# Mutating an antibody Fv against an Actinomycetes ester cyclase

Target, Actinomycetes ester cyclase: MAELSDEGSKLVRTYYEQFLTAPGDLRIADEILAPDVVFDNPISPDGIHGLPAYKEFALRWYGGFPDRVFTIDELLEQEDKVAASFTITGTHRGVFMGAAPTGERITVRGMNIFRIEEGRIKEVHAFFDPRQLLGPLGLGA

Starting Fv, numbered sequentially along each chain: VH: QVQLQQSGDDLVKPGASVKLSCKASGYTFTDYSMDWIKQRPGQGLEWIGRIYLIFNETYYNEIFKGKATLTVDISSSTAYIQLSSLSSEDSAVYFCARFDLDDIGLDYWGQGTSVTVSS VL: DIQMTQSPASLSASVGETVTITCRTSGDVGNFLAWYQQKQGKSPQLLVYNVNKLADGVPSRFSGSGSVTQYTLKISSLQPEDFGNYYCQHIGFDTSTFGGGTKVEIK

Predicted starting complex, target first:
């Protein structure tokens, strides 16, 4: 049985399970993200740049979906990259992207590609259908 | 150490505007956000708003929209609140407080500035 | 917006007693609940953040607890310096709300 590197996989599991999934802890970002991390995602057209901005992005999720769960469905690691497919569930119980709490449940499926650099996540590229998140909340495209 | 030094107390006339300052020291000003809080005599705390320095985004309590304007001067590490169209209801102590993303709380507060609107 | 109902509005207690202050929220605020102490004529001070984490320098006789919509600040073995006003706060991304406050007085 070949020994697999799991350094990137451990970072990505921490990202979903401790940083994003409720209750969450913004200080985890200091441990797993590069100071100059870049996050490319469908609902932030200019991207998220750096640790402080990433923590503010996470705070929006923490507030909007206090019961949120980010589940890793599949995880693949090769060289300096990790690909993870995921399912996000939660109930809209706080303000999120300007929408007052609706009580609606979300289920968002998608994937991220992570690039690991110097033991930290340096890039995150998210791919998901934004209608799965915004539709239940009554937010227009 | 972290210090938020607020401007001196003001006595102002109804209908005027006032601009209060909050000078930050002892930390990297642009790494944190700043909140403003109102407290009328003998009353509780009212959140006015928050300015996120990283995104240059400002959010207000609905009841203070049109009343309060939050700004910053990064070169002097100073936050400001401007209060317009002053009335007796605006007589209060105004605090600035640093919003800490790690603690998710207002970890350091200014000493407060008392604004008195004379009739 | 999240409404915050803090109870009791006031209480009287003797040094050495244990007191409990409750903050009820109109919606699930998760772990975004903080507590502040304000002594007369002074600025508020952060006591507890993230529901149950003590701020630096806060004595261990203070403890926070709760989840979803009901949160509690407990002061064990009340000391003379603990008399004053206490506020809970919900902290959201684009809004925040303070509770109405609880005045803790010497009996």
């Amino acid at each position: 049985m070949a020994e697999l590197s799991d350094e990137g996989s451990k970072l990505v599991r921490t990202y979903y399970e401790q940083f994003l999934t409720a209750p969450g802890d913004l200080r985890i970002a200091d441990e797993i993200l590069a100071p100059d991390v870049v996050f490319d995602n469908p609902i932030s057209p200019d991207g998220i740049h750096g640790l402080p901005a990433y923590k503010e992005f996470a705070l929006r999720w923490y507030g909007g979906f206090p019961d949120r769960v980010f589940t890793i469905d599949e995880l693949l690691e090769q060289e300096d990259k990790v690909a993870a497919s995921f399912t996000i569930t939660g109930t809209h119980r706080g303000v999120f992207m300007g929408a007052a709490p609706t009580g609606e449940r979300i289920t968002v499926r998608g994937m991220n590609i992570f690039r690991i650099e110097e033991g930290r996540i340096k890039e995150v590229h998210a791919f998901f259908d934004p209608r799965q998140l915004l539709g239940p909340l009554g937010l227009g495209a | 150490q972290v210090q938020l030094q607020q401007s001196g107390d003001d006595l102002v006339k109804p209908g005027a505007s006032v601009k209060l300052s909050c000078k930050a020291s002892g930390y990297t000003f642009t790494d944190y956000s700043m909140d403003w809080i109102k407290q009328r005599p003998g009353q509780g705390l009212e959140w006015i708003g928050r300015i996120y320095l990283i995104f240059n985004e400002t959010y207000y309590n609905e009841i203070f929209k049109g009343k309060a304007t939050l700004t910053v001067d990064i070169s002097s590490s100073t936050a400001y609140i401007q209060l317009s169209s002053l009335s007796s209801e605006d007589s209060a102590v105004y605090f600035c407080a640093r919003f800490d993303l790690d603690d998710i709380g207002l970890d350091y507060w200014g000493q407060g500035t008392s604004v008195t609107v004379s009739s | 917006d999240i409404q915050m109902t803090q109870s009791p509005a006031s209480l009287s207690a003797s040094v050495g007693e244990t007191v409990t202050i409750t903050c009820r929220t109109s919606g699930d605020v998760g772990n975004f609940l903080a507590w502040y102490q304000q002594k007369q004529g002074k600025s508020p001070q952060l006591l507890v953040y993230n529901v149950n984490k003590l701020a630096d320098g806060v004595p261990s006789r203070f403890s926070g607890s709760g989840s979803v919509t009901q949160y509690t600040l407990k002061i064990s073995s009340l000391q003379p310096e603990d008399f004053g006003n206490y506020y809970c706060q919900h902290i959201g991304f684009d809004t925040s709300t303070f509770g109405g406050g609880t005045k803790v007085e010497i009996k």

The effects below, structures and outcomes alike, are computed rather than measured and may not reflect real binding.

## Trial 1

Heavy F55->N replaces a ring resting on target I48, A53 and E56, and light D28->W replaces a residue touching target P66 and R93. The pair likely makes the Fv a far looser binder than the start. No reliable pose emerges, and neither mutation can be blamed alone.

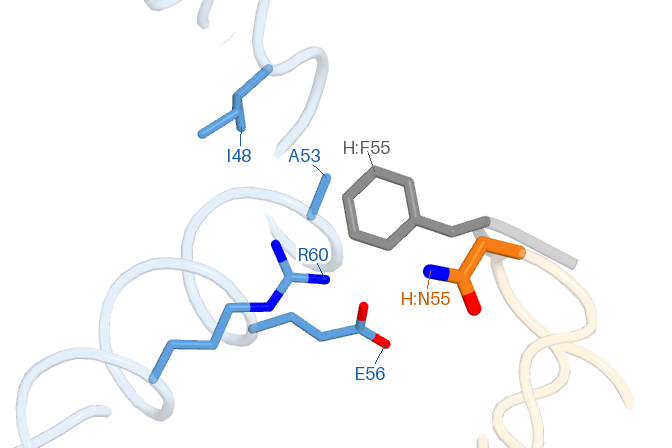
Heavy F55->N near target I48, A53, E56 and R60, with the old side chain gray, the new orange and the target blue. The close-ups each come from a single predicted structure, whose polar contacts are dashed; the text follows the consensus of the predictions, so the two can differ.

## Trial 2

Heavy D102->Q accompanies light D28->Y. Heavy D102 touches target R27 and forms a salt bridge with K55, though it lies near the like-charged D30. With both installed, the Fv is expected to prove far inferior to the start. The pose is uncertain; losing the salt bridge may contribute.

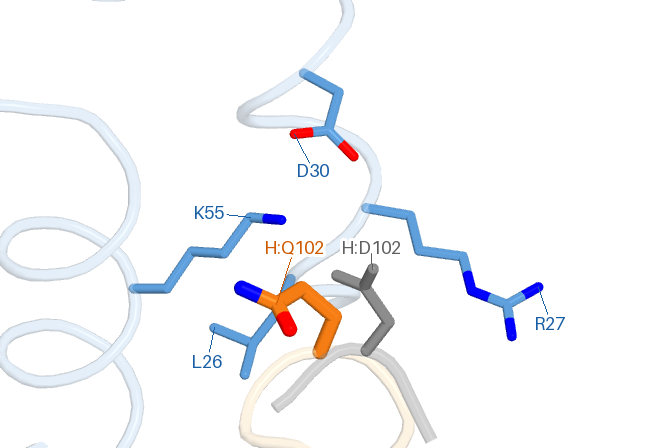
Heavy D102->Q, overlaid on the earlier pose, near target L26, R27, D30 and K55.

## Trial 3

Heavy L101->K alters a residue lying against target L26 and E56, while light G30->F alters one that only grazes P66. Versus the start, the variant is predicted to bind tighter and becomes the current lead.

Heavy K101 forms a salt bridge with target E56 and touches K55 and L59. Light F30 lies against target P66 and R93. Charge pairing and added surface could each help.

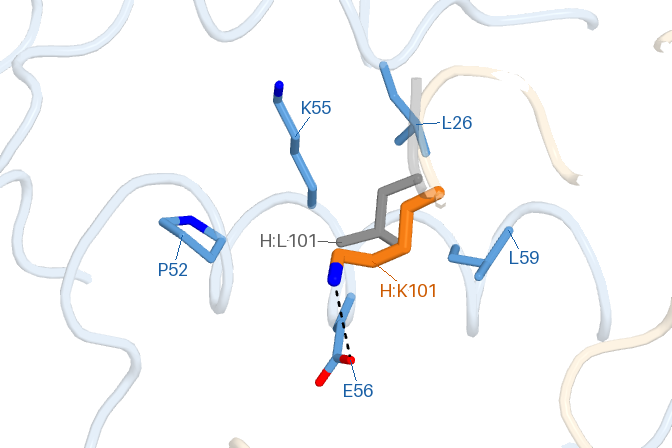
Heavy L101->K near target L26, P52, K55, E56 and L59.

## Trial 4

Heavy D31->N neutralizes a residue that now touches target P52. Predicted binding is about steady, and the current lead stays. The asparagine keeps that contact, which probably has little use for charge.

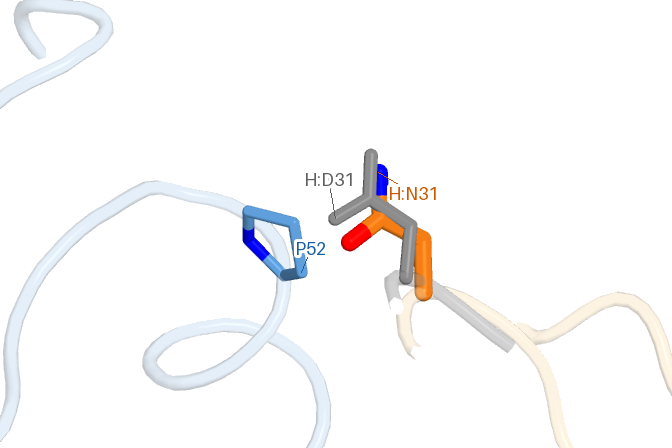
Heavy D31->N beside target P52.

## Trial 5

Heavy Y52->D removes a ring lying against target E56, and light Y49->R replaces a framework residue hydrogen-bonded to R27. Together they likely make a far looser binder than the current lead. No dependable pose results. Each mutation may bring like charges together.

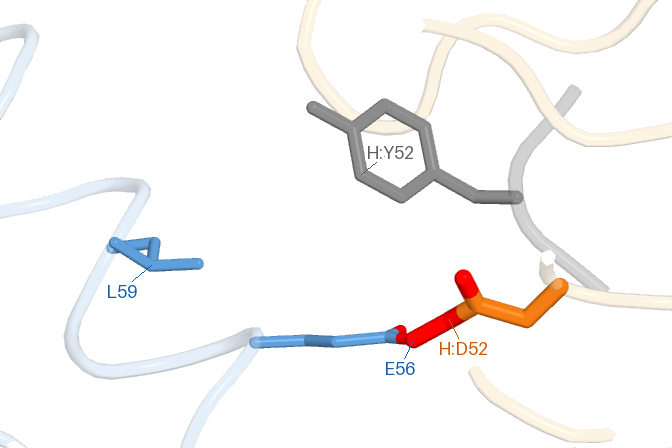
Heavy Y52->D near target E56 and L59.

## Trial 6

Heavy D102->V changes only the salt-bridge partner of target K55. With it installed, the Fv is expected to prove far inferior to the current lead. The model cannot place it reliably, which suggests that the aspartate between target R27 and K55 is an anchor.

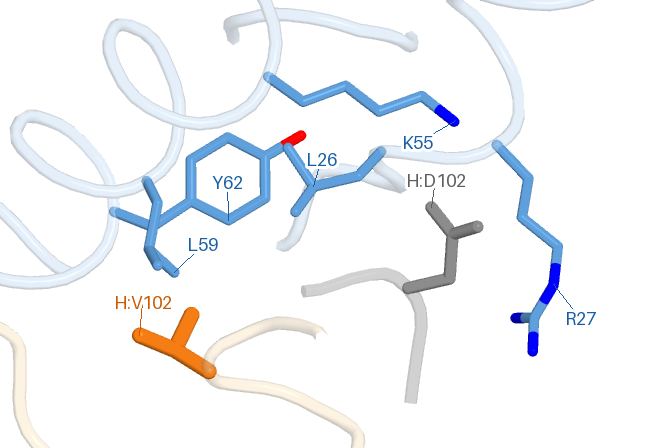
Heavy D102->V, overlaid on the earlier pose, near target L26, R27, K55, L59 and Y62.

## Trial 7

Heavy Y52->D, at the contact with target E56, is now made alone. Against the current lead, predicted binding is far weaker. The pose is again unresolved, so this mutation suffices without light Y49->R, plausibly because the two carboxylates repel.

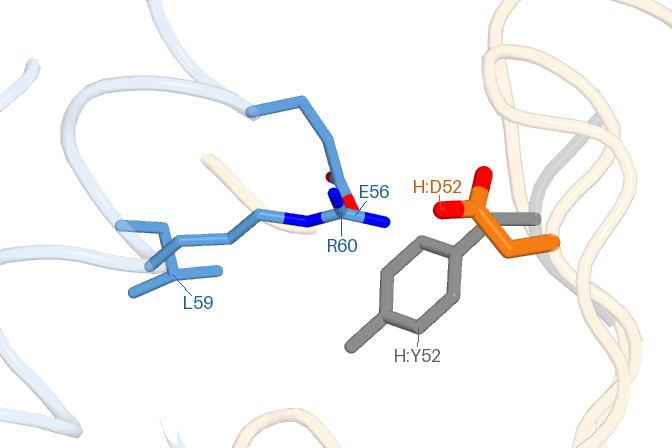
Heavy Y52->D near target E56, L59 and R60.

## Trial 8

Heavy F55->P removes the ring touching target I48, A53, E56 and R60, while heavy D102->E lengthens the acid paired with K55. Predicted binding is far lower than the current lead's, with no trustworthy pose. Proline may distort the loop, or glutamate may overreach; the trial cannot separate them.

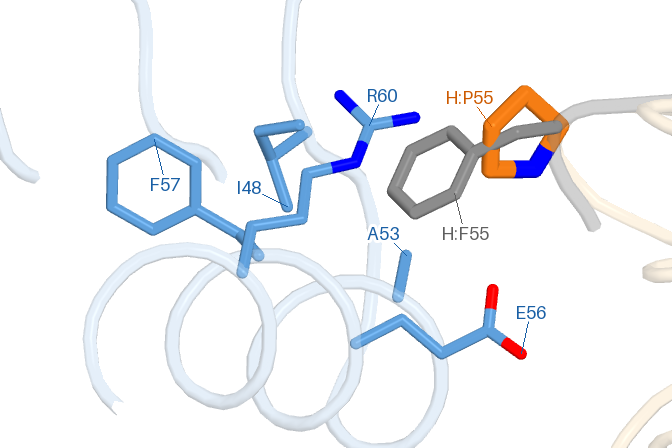
Heavy F55->P, overlaid on the earlier pose, near target I48, A53, E56, F57 and R60.

## Trial 9

Heavy Y52->N and light Y49->T replace the tyrosines contacting target E56 and R27, respectively. They likely leave the Fv about as tight as the current lead, which stays.

Heavy N52 hydrogen-bonds to target E56, while light T49 makes no lasting contact. Heavy F55 loses target I48 and A53, but heavy K101 gains L26. The tolerance of a neutral amide suggests that charge, more than the missing ring, was the trouble with heavy D52.

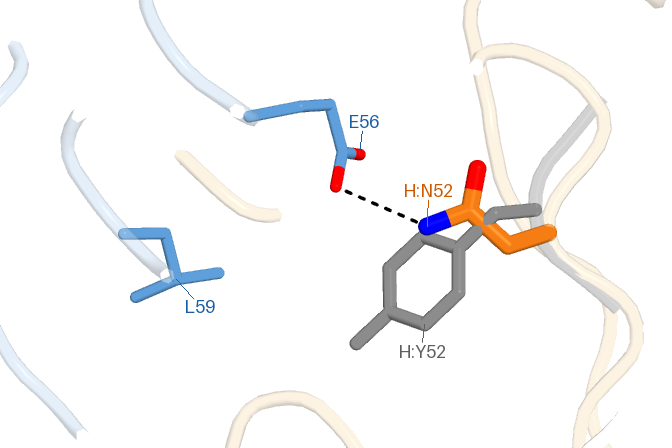
Heavy Y52->N near target E56 and L59.

## Trial 10

Heavy D103->L removes a salt bridge with target R27. With it installed, the Fv is expected to prove a superior binder, and it becomes the current lead.

The leucine has no persistent target contact. Heavy I104 gains target L59, and heavy F55 gains a backbone hydrogen bond with E56. The loop may settle better, but the contacts do not clearly explain the improvement.

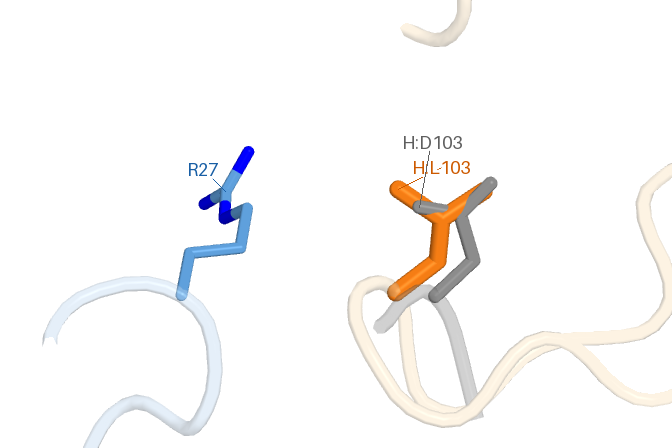
Heavy D103->L near target R27.

## Trial 11

Heavy F55->D replaces a ring now lying against target I48, E56, F57 and R60. Versus the current lead, the variant is predicted to bind far more weakly.

The aspartate pairs with target R60, but heavy E57 loses its own salt bridge to that arginine. The new charge also sits near target E56. One bridge apparently just replaces another, at the cost of repulsion and lost hydrophobic contact.

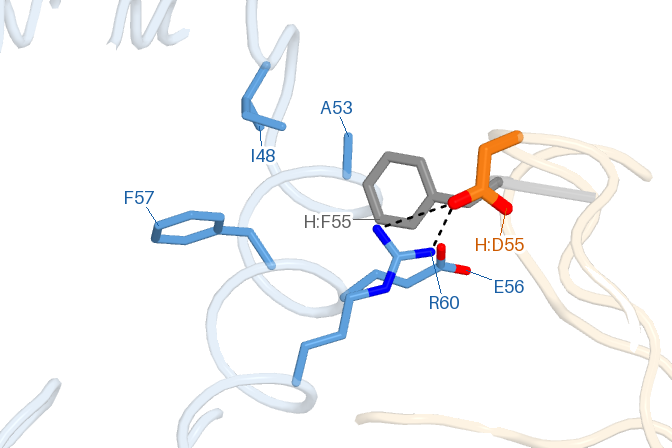
Heavy F55->D near target I48, A53, E56, F57 and R60.

## Trial 12

Heavy I54->V shortens a residue touching target P52, A53 and E56, while heavy F55->L swaps the neighboring ring for an aliphatic chain. Predicted binding is lower, so the current lead stays.

Heavy V54 keeps all its partners, but heavy L55 retains only target E56. Losing I48, F57 and R60 is the likelier cause, though neither mutation is isolated.

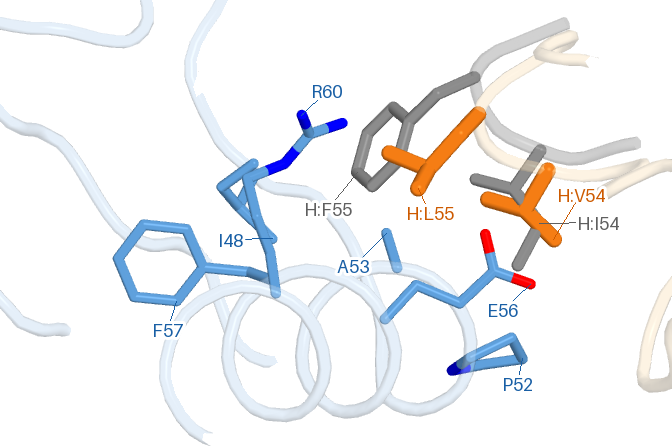
Heavy F55->L and I54->V near target I48, P52, A53, E56, F57 and R60.

## Trial 13

Light F30->Y and light F93->Y add hydroxyls to a ring on target P66 and another on L59 and R60. They likely make a tighter binder, which becomes the current lead.

Light Y30 keeps target P66 and both touches and hydrogen-bonds to R93. Light Y93 keeps its partners and adds target V95. Either may help by extending the contact while preserving the ring.

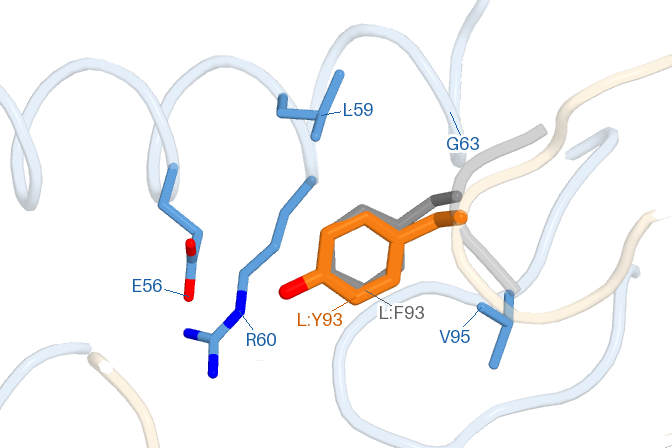
Light F93->Y near target E56, L59, R60, G63 and V95.

## Trial 14

Heavy F55->Y adds a hydroxyl to the ring on target I48, E56, F57 and R60. Light Y93->L removes the ring on target L59, R60 and V95. With both installed, the Fv is expected to prove inferior, so the current lead stays.

Heavy Y55 hydrogen-bonds to the target A53 backbone but loses I48 and F57, and heavy Y52 loses E56. Light L93 trades target V95 for G63. Lost packing on either chain could be responsible.

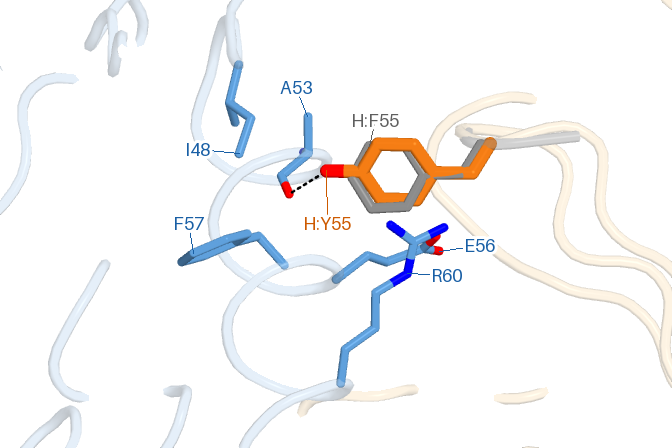
Heavy F55->Y near target I48, A53, E56, F57 and R60.

## Final design

The best design comes from trial 13 and carries heavy L101->K and D103->L with light G30->Y and F93->Y. It has a confidently modelled interface and is predicted to bind far better than the start.

Final sequence: VH: QVQLQQSGDDLVKPGASVKLSCKASGYTFTDYSMDWIKQRPGQGLEWIGRIYLIFNETYYNEIFKGKATLTVDISSSTAYIQLSSLSSEDSAVYFCARFDKDLIGLDYWGQGTSVTVSS VL: DIQMTQSPASLSASVGETVTITCRTSGDVYNFLAWYQQKQGKSPQLLVYNVNKLADGVPSRFSGSGSVTQYTLKISSLQPEDFGNYYCQHIGYDTSTFGGGTKVEIK

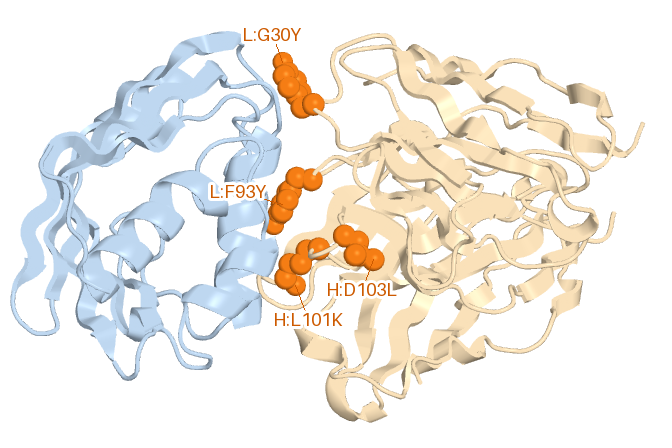
The final complex, with the target pale blue, the binder pale orange and side chains that differ from the start as orange spheres.

## What the target wants

The predictions favor an interface centered on the target helix bearing K55, E56, L59 and R60. Its charges are met by aspartate at heavy 102 for K55, lysine at heavy 101 for E56 and glutamate at heavy 57 for R60, the last never mutated. Phenylalanine is preferred at heavy 55, where it reaches target I48 and F57; every variant replacing it fares worse, though only aspartate is tried alone.

Tyrosines at light 30 and 93 are favored as a pair, reaching target loop residues P66, R93 and V95. Heavy 52 appears to accept tyrosine or asparagine, heavy 31 needs no charge, and heavy 103 does better with leucine than with its original salt bridge.

The predictions argue against acids at heavy 52 or 55 beside target E56, and against giving up heavy D102. Large aromatics at light 28 remain suspect, having appeared only alongside other mutations.